A histidine on a loop, with several prolines nearby, marked the binding site on the target, a sequence from the dihydrolipoyllysine-residue acetyltransferase component of the pyruvate dehydrogenase complex of Betaproteobacteria. The binder was an antibody Fv. All structures and changes in binding were computed, and none was confirmed by experiment.

Target sequence: MMSEIVEVKLPKTPPCWDTCGNCATDELTVAEVLVSPGQEVKHGDALMVLETNKVGLEIPSPESGTVLEVLVQDGDLLDPEQVIVRIEVQ

Starting design: VH: EVQLQQSGAELVKPGASVKLSCTASGFTFLELDIHWVKQRPEKGLEWIGRIEIFYQQIKYDPKFQDKATITADTSSNTAYLQLSSLTSEDTAVYYCAGQTYDNLVYWGQGTTLTVSS VL: DIQMTQSPASLSASVGETVTITCRASGNIDNELAWYQQKQGKSPQLLVYNADILADGVPSRFSGSGSGTQYSLKINSLQPEDFGSYYCQHTDVDSWTFGGGTKLEIK

Predicted structure:
């Protein structure tokens, strides 16, 4: 049995462009962390909700696995390409 | 509700390349995994690969890794399949299929590719 | 690397009969399995996902069952519109693997 650790980072381009068609957000703030270390997640499960100046944005898990670390908390201002969650994939 | 519209039939010569498109309508494109599937006449369904749209992570079946290039453009809700160095073995119907996080799958109508000299 | 073995490859049946198509995975796929119907000249249509959940709009005469490595699609009381090809599929998000298909023909 081999496992792999996946680091979840925000995409360089904010995802809100597909929902609003015009997104000018420079700031992403964590509205709510939805997972904890040790939690099992499936591909697509919401890891957290971010708040932009226009919409709340759910961040999906890129893989199925076990959450190892949550590197942010509610209210944090996120840096570009910051690692926010680590997931162990079997 | 996801609907997938594929580009029209293609007739191409051996050795050329072709780029097929798959446009999603609706506001769920970022939540889709877009898969590409090949079906030759009298053959079953062959998975080519997929792109997870949110992170644009791409995976291929090893058989297609040197044949296919999958991309997507989130501004136009369109995924692409490029096939290179075409031969008669590439003659097939190519489907795009969108998979939701709930494992629902929606299929495009298919694009017929004919490789003929 | 999961392989899907679907049987039978072809099946002849009459309207009103009940048929069962089976699919075996080379390893445990934990109910990550779908069934599709494909009519000639059309794209595949989802019938069942997650092994036993009927897709919206699919008649209740269709049912999926199984676990682990063994899965089945059952069609009760066949109707004329049920003839066509059927495929099972391992629906892993990282890769898809299809069974070889079953051609269901009217007798």
């Amino acid at each position: 049995m081999m496992s792999e650790i996946v680091e979840v980072k925000l995409p360089k381009t904010p995802p809100c462009w597909d929902t609003c068609g015009n997104c000018a957000t420079d700031e992403l703030t964590v509205a709510e962390v939805l997972v904890s270390p040790g939690q099992e997640v499936k591909h697509g499960d919401a890891l957290m909700v971010l708040e932009t100046n226009k919409v709340g944005l759910e961040i999906p898990s890129p893989e199925s696995g076990t959450v190892l670390e949550v590197l942010v908390q509610d209210g944090d201002l996120l840096d570009p390409e910051q690692v926010i969650v680590r997931i162990e994939v079997q | 509700e996801v609907q997938l519209q594929q580009s029209g039939a293609e007739l191409v010569k051996p050795g050329a390349s072709v780029k097929l498109s798959c446009t999603a309508s609706g506001f769920t494109f970022l939540e889709l995994d877009i898969h590409w599937v090949k079906q030759r006449p009298e053959k079953g369904l062959e998975w080519i690969g997929r792109i997870e749209i949110f992170y644009q992570q791409i995976k291929y079946d090893p058989k297609f890794q040197d044949k296919a290039t999958i991309t997507a453009d989130t501004s136009s809700n369109t995924a692409y399949l490029q096939l290179s160095s075409l031969t008669s073995e590439d003659t097939a119907v190519y489907y795009c299929a969108g998979q939701t996080y709930d494992n629902l799958v929606y299929w495009g109508q298919g694009t017929t590719l004919t490789v003929s000299s | 690397d999961i392989q899907m073995t679907q049987s039978p490859a072809s099946l002849s049946a009459s309207v009103g009969e009940t048929v069962t198509i089976t699919c075996r995975a080379s390893g445990n796929i934990d109910n990550e399995l779908a069934w599709y119907q494909q009519k000639q000249g059309k794209s595949p249509q989802l019938l069942v996902y997650n092994a036993d959940i009927l897709a919206d709009g699919v008649p209740s005469r269709f049912s999926g069952s199984g676990s682990g490595t063994q899965y089945s699609l059952k069609i009760n009381s066949l109707q004329p519109e049920d003839f066509g090809s059927y495929y099972c599929q391992h629906t892993d998000v990282d890769s898809w693997t299809f069974g070889g298909g079953t051609k269901l023909e009217i007798k």

Numbering is sequential along each chain. H: and L: mark the binder's heavy and light chains, and target residues carry no prefix. Each mutant was compared with the parent, the best design up to that point.

## Mutant 1

In H:F27I/H:Y55R/L:D94E, the replaced H:Tyr55 had contacted Val8, Pro60 and Pro62 and hydrogen-bonded to the Pro60 backbone. L:Asp94 had faced the like-charged Glu63, while H:Phe27 had lacked steady contact. Predicted affinity fell. The mutant could not be placed reliably, but arginine may have suited this nonpolar patch poorly.

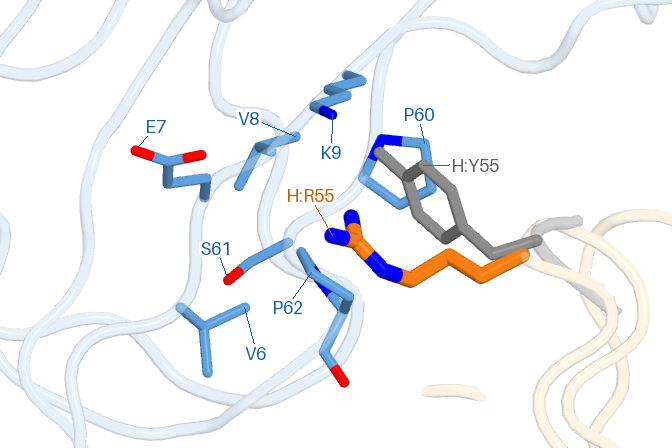
H:Y55R on the parent's pose near Val8, Pro60 and Pro62, with the old side chain gray, the new one orange and target residues blue. Only one of the repeated predictions is pictured each time, with dashes for its possible hydrogen bonds; the text counts only contacts that most of the models share.

## Mutant 2

H:F54P/H:Y55F/H:Q57N altered H:Tyr55, H:Phe54, which had rested against Pro11, Pro15, Ile59 and Pro60, and H:Gln57, which had grazed Pro62 and Glu63. The set was a predicted downgrade. New contacts were uncertain, although proline plausibly covered less surface and distorted the loop.

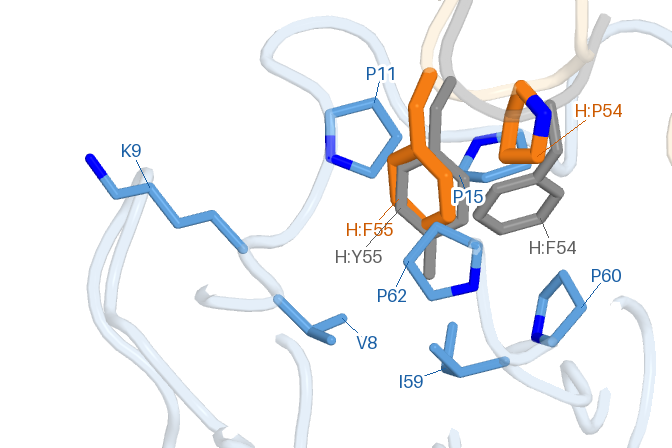
H:F54P/H:Y55F overlaid near Pro11, Pro15, Ile59 and Pro60.

## Mutant 3

H:L30Y/H:D33L/H:E52R replaced H:Leu30, which had touched Pro15, and both H:Asp33 and H:Glu52, which had met His43 through a hydrogen bond and packing, respectively. All told, modelled binding was weaker. No dependable structure emerged, but a leucine side chain could not have kept that bond.

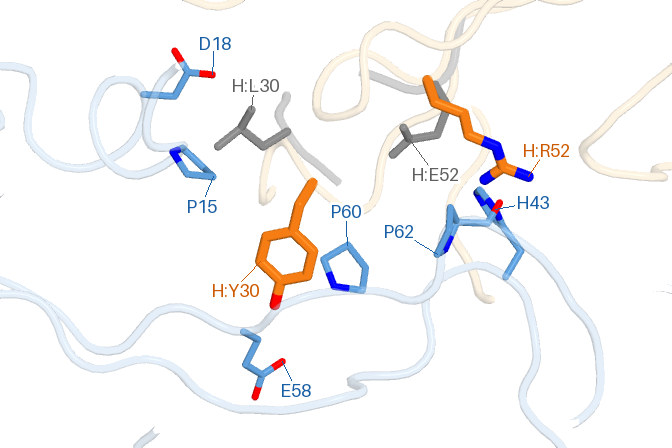
H:L30Y/H:E52R overlaid near Pro15 and His43.

## Mutant 4

H:L30T/H:Y55T put threonines where the binder had touched Pro15 and the Pro60 patch. With these mutations, computed affinity dropped. The geometry was unresolved, and threonine was perhaps too short and polar to cover these surfaces.

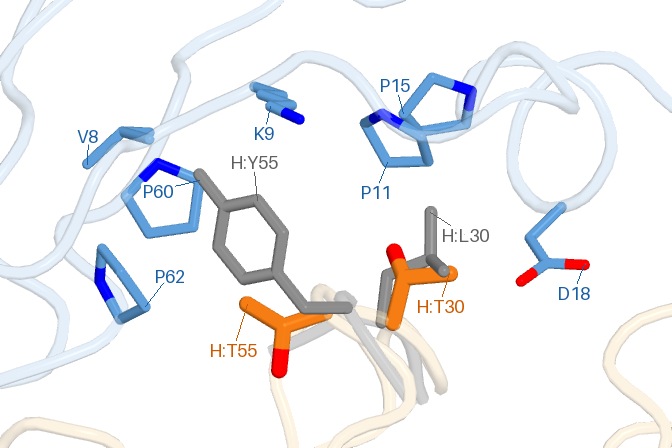
H:L30T/H:Y55T overlaid near Pro15, Pro60 and Pro62.

## Mutant 5

H:L30K/H:D33L/H:E52W again changed the leucine beside Pro15 and the acids beside His43. It amounted to a predicted downgrade. Placement was unreliable, leaving loss of the His43 hydrogen bond as one possible cause.

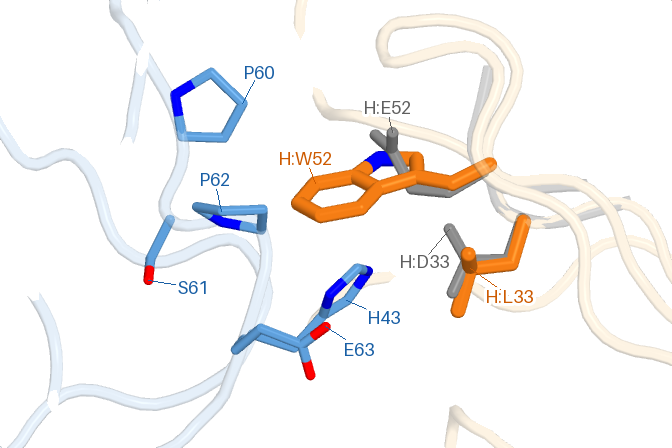
H:D33L/H:E52W overlaid near His43, Pro60 and Pro62.

## Mutant 6

H:F54A/H:Y55T exchanged both aromatic residues covering the surface from Pro11 to Pro62. Overall, the mutant was predicted to bind more weakly. Its contacts could not be assigned, but small side chains probably left the prolines exposed.

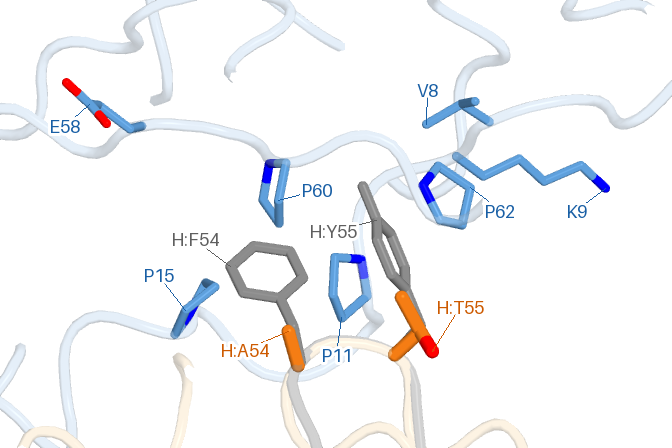
H:F54A/H:Y55T overlaid near Pro11, Pro60 and Pro62.

## Mutant 7

H:Y55F/H:T100D/L:I53N changed the tyrosine bonded to Pro60 and two residues without steady contacts. Expected affinity declined. No clear binding mode was found. Loss of the tyrosine hydroxyl may have mattered, as may the added negative charge.

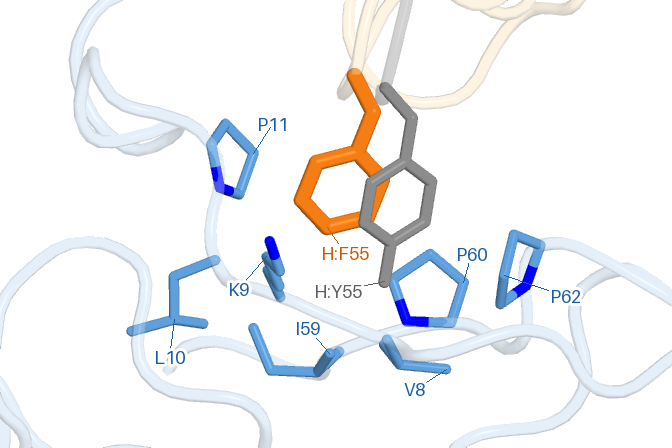
H:Y55F overlaid near Val8, Pro60 and Pro62.

## Mutant 8

H:L30I/H:D33E/H:E52F replaced the leucine on Pro15 and the two acids at His43. The combination was a predicted upgrade and became the parent. H:Ile30 contacted Trp17, H:Glu33 both hydrogen-bonded to and lay against His43, and H:Phe52 covered His43, Pro60 and Pro62. The longer acid and the new ring probably buried more surface while preserving the bond, although their contributions were not separated.

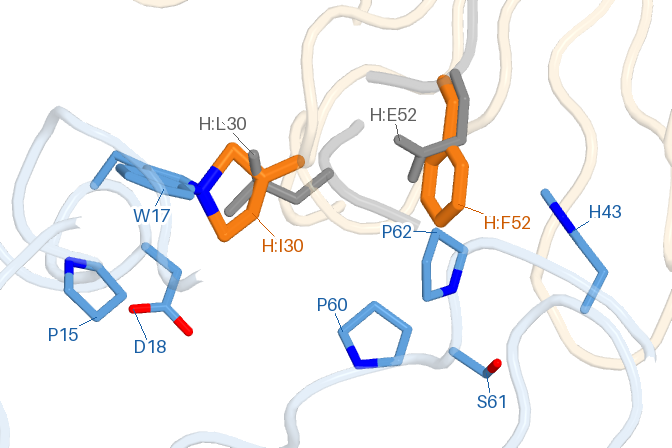
H:L30I/H:E52F with Trp17, His43, Pro60 and Pro62.

## Mutant 9

H:I30V/H:R50N/H:Y55V shortened residues that had, respectively, touched Trp17, brushed His43, and engaged Pro60 and Pro62. All told, modelled binding was far weaker. The arrangement was uncertain, but valine offered neither tyrosine's ring nor its hydroxyl.

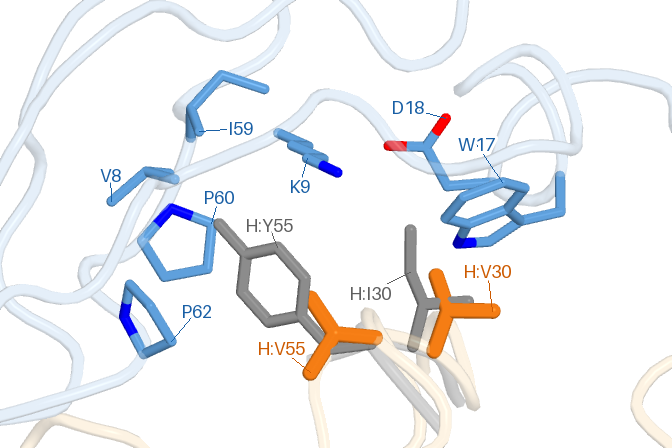
H:I30V/H:Y55V overlaid near Trp17, Pro60 and Pro62.

## Mutant 10

H:T28I/H:E33A/H:F52D altered a glancing contact with Asp18 and both main partners of His43. Predicted affinity fell sharply. Although no trustworthy pose resulted, alanine could not supply the side-chain hydrogen bond, and aspartate probably matched the prolines poorly.

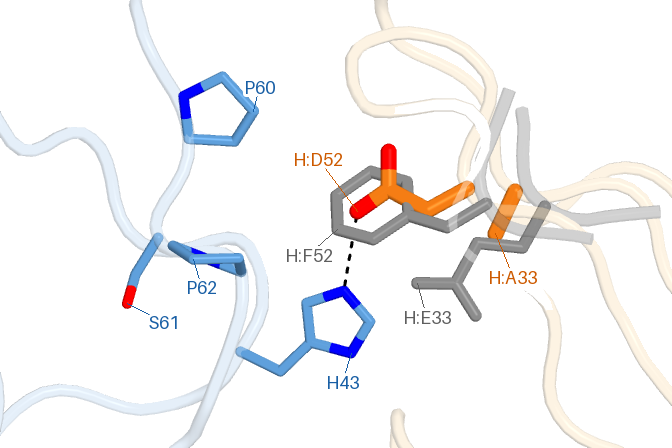
H:E33A/H:F52D with His43, Pro60 and Pro62.

## Mutant 11

H:E33L/H:F52L/H:Y55L substituted leucine for three residues contacting His43, Pro60 and Pro62. This was a large computed downgrade. The new interface was undefined, but hydrophobicity alone apparently could not replace rings and hydrogen bonds.

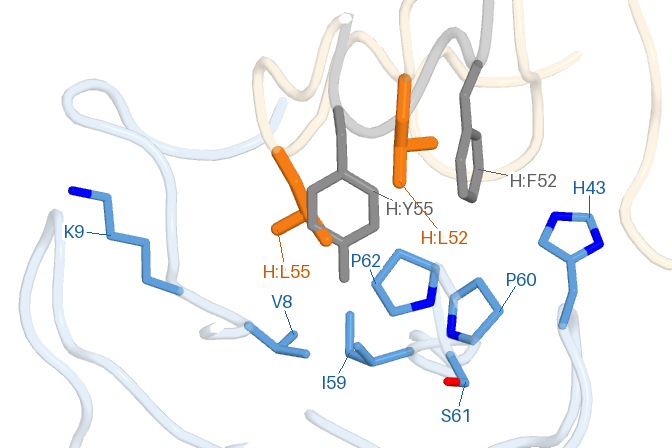
H:F52L/H:Y55L with His43, Pro60 and Pro62.

## Mutant 12

H:I30K/H:F54I/H:Y55W changed two residues touching Trp17 and the tyrosine bonded to Pro60. In sum, the mutant was expected to bind much more weakly. Without a reliable structure, the effects of added charge and altered shape could not be distinguished.

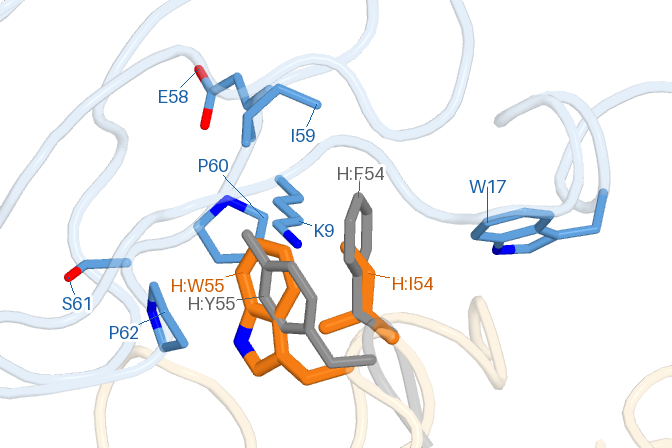
H:F54I/H:Y55W overlaid near Trp17, Ile59 and Pro60.

## Mutant 13

H:F54Y/H:Y55G added a hydroxyl to the ring contacting Pro11, Trp17, Ile59 and Pro60, and removed the neighboring side chain from Pro60 and Pro62. Computed affinity dropped steeply. The pose was indeterminate, and glycine may have both left a gap and loosened the loop.

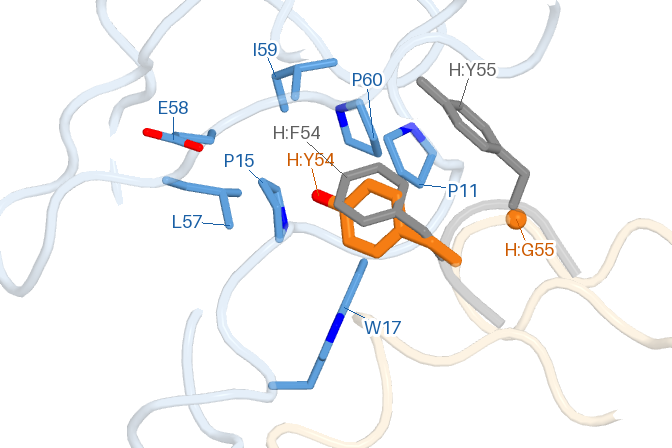
H:F54Y/H:Y55G overlaid near Pro11, Trp17, Ile59 and Pro60.

## Mutant 14

H:Y55D/L:D94E replaced the tyrosine over Pro60 and Pro62 and lengthened the acid near Glu63. The pair was a major predicted downgrade. Contacts remained unknown, but aspartate was probably a poor partner for the prolines, and glutamate retained the like charge.

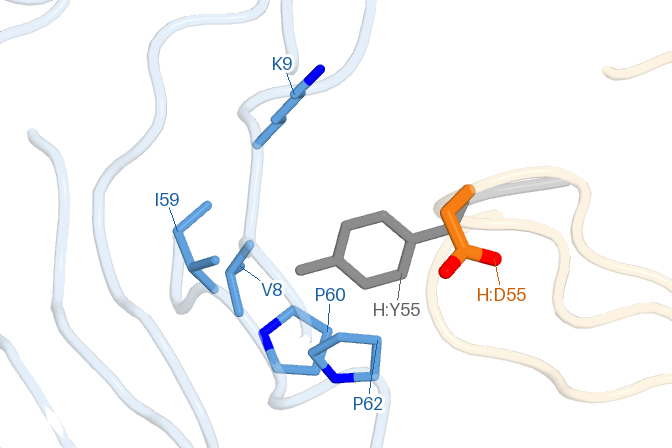
H:Y55D overlaid near Val8, Pro60 and Pro62.

## Mutant 15

H:E31Q/H:Y101K changed H:Glu31, which had lacked steady contact, and H:Tyr101, which had lain against Gly44 and Pro60. All told, the mutant was predicted to bind far more strongly, and it became the parent. H:Gln31 hydrogen-bonded to the Glu58 backbone and H:Lys101 formed a salt bridge with its side chain, while H:Phe52 lost contact with Pro62. Removing an acid and adding a base likely complemented Glu58, though neither mutation was tested alone.

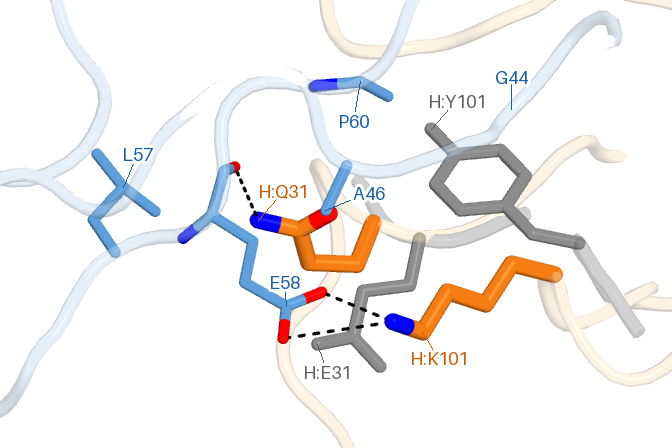
H:E31Q/H:Y101K with Gly44, Glu58 and Pro60.

## Mutant 16

H:I30A/H:E33T/H:K101G trimmed residues that had engaged Pro15, His43 and Glu58, respectively. With these mutations, modelled affinity decreased. H:Ala30 still reached Pro15 and H:Phe54 gained Trp17, but H:Thr33 and H:Gly101 made no steady contacts. The lost hydrogen bond and salt bridge probably outweighed that gain.

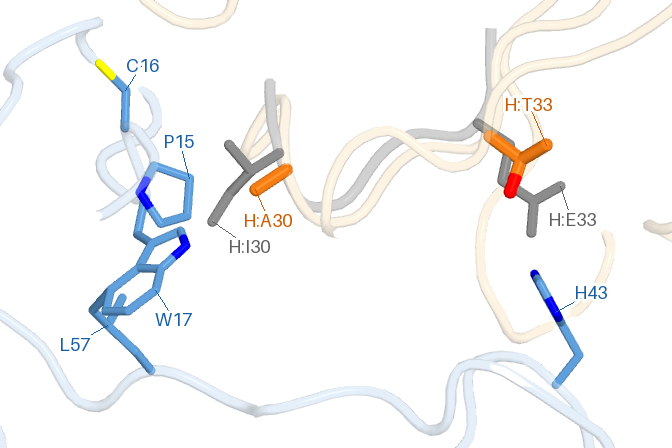
H:I30A/H:E33T with Pro15, Trp17 and His43.

## Mutant 17

H:I30L/H:F54L replaced the isoleucine on Pro15 and the phenylalanine on Pro11, Ile59 and Pro60. The result was a large predicted downgrade. Both leucines kept those contacts and added Trp17, and H:Gln31 gained Leu57, but H:Tyr55 stopped packing against Pro60. These contacts did not explain so large a loss, although a flat ring may have fitted better than a branched chain.

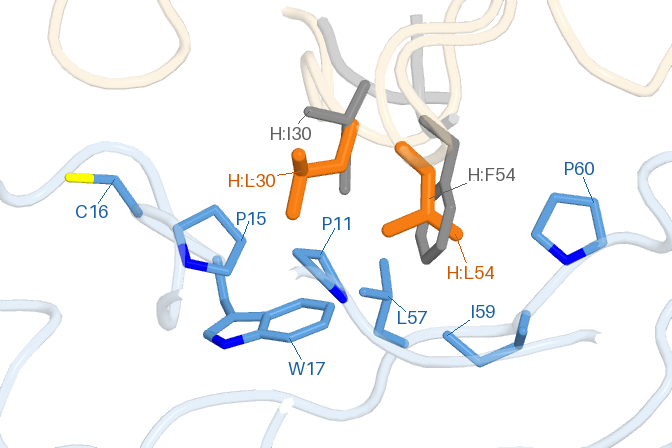
H:I30L/H:F54L with Pro11, Pro15, Trp17 and Pro60.

## Mutant 18

H:T100Y/H:D102Q/H:V105L changed three CDR-H3 residues that had made no steady target contact. Overall, computed binding was stronger, and the mutations were retained. H:Tyr100 hydrogen-bonded to Glu58 and H:Gln102 to the His43 backbone, while H:Leu105 remained unengaged. The longer polar side chains probably bridged gaps, and removing an acid may also have helped.

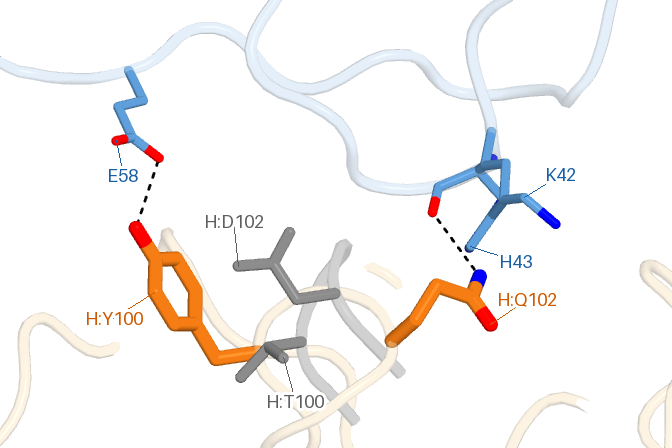
H:T100Y/H:D102Q with Lys42, His43 and Glu58, with the earlier binder laid onto the new pose.

The best design was mutant 18, which carried the mutations of mutants 8 and 15 as well as its own. It had a confidently modelled interface and was predicted to bind far more strongly than the starting design.

Final design: VH: EVQLQQSGAELVKPGASVKLSCTASGFTFIQLEIHWVKQRPEKGLEWIGRIFIFYQQIKYDPKFQDKATITADTSSNTAYLQLSSLTSEDTAVYYCAGQYKQNLLYWGQGTTLTVSS VL: DIQMTQSPASLSASVGETVTITCRASGNIDNELAWYQQKQGKSPQLLVYNADILADGVPSRFSGSGSGTQYSLKINSLQPEDFGSYYCQHTDVDSWTFGGGTKLEIK

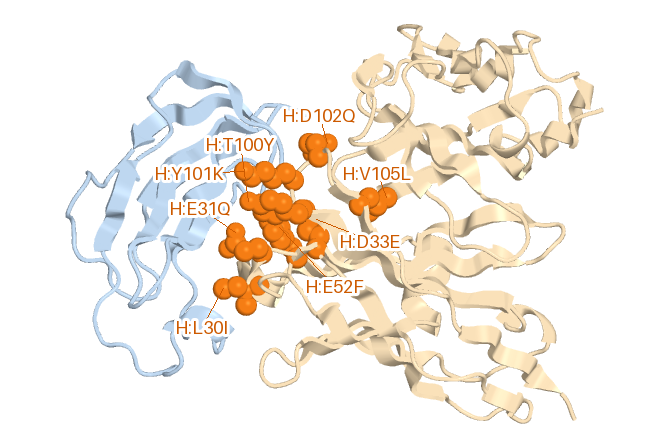
The final complex, with the target pale blue, the binder pale orange and side chains that differ from the start as orange spheres.

The predictions favored aromatic cover for the target's nonpolar surface: H:Phe54 on Pro11, Ile59 and Pro60, H:Phe52 on His43 and Pro60, and H:Tyr55 on Val8, Pro60 and Pro62, with a hydrogen bond to the Pro60 backbone. The aliphatic H:Ile30 extended this cover to Pro15, Trp17 and Leu57. They also favored long polar side chains around two target residues, with H:Glu33 and H:Gln102 bonded to His43, and H:Gln31, H:Tyr100 and the positive H:Lys101 engaging Glu58.

The predictions disfavored every mutant that replaced H:Phe54 or H:Tyr55, even with another aromatic residue, or that removed the acid at heavy-chain position 33. Because mutations always came in groups, these preferences remained inferences for any single position.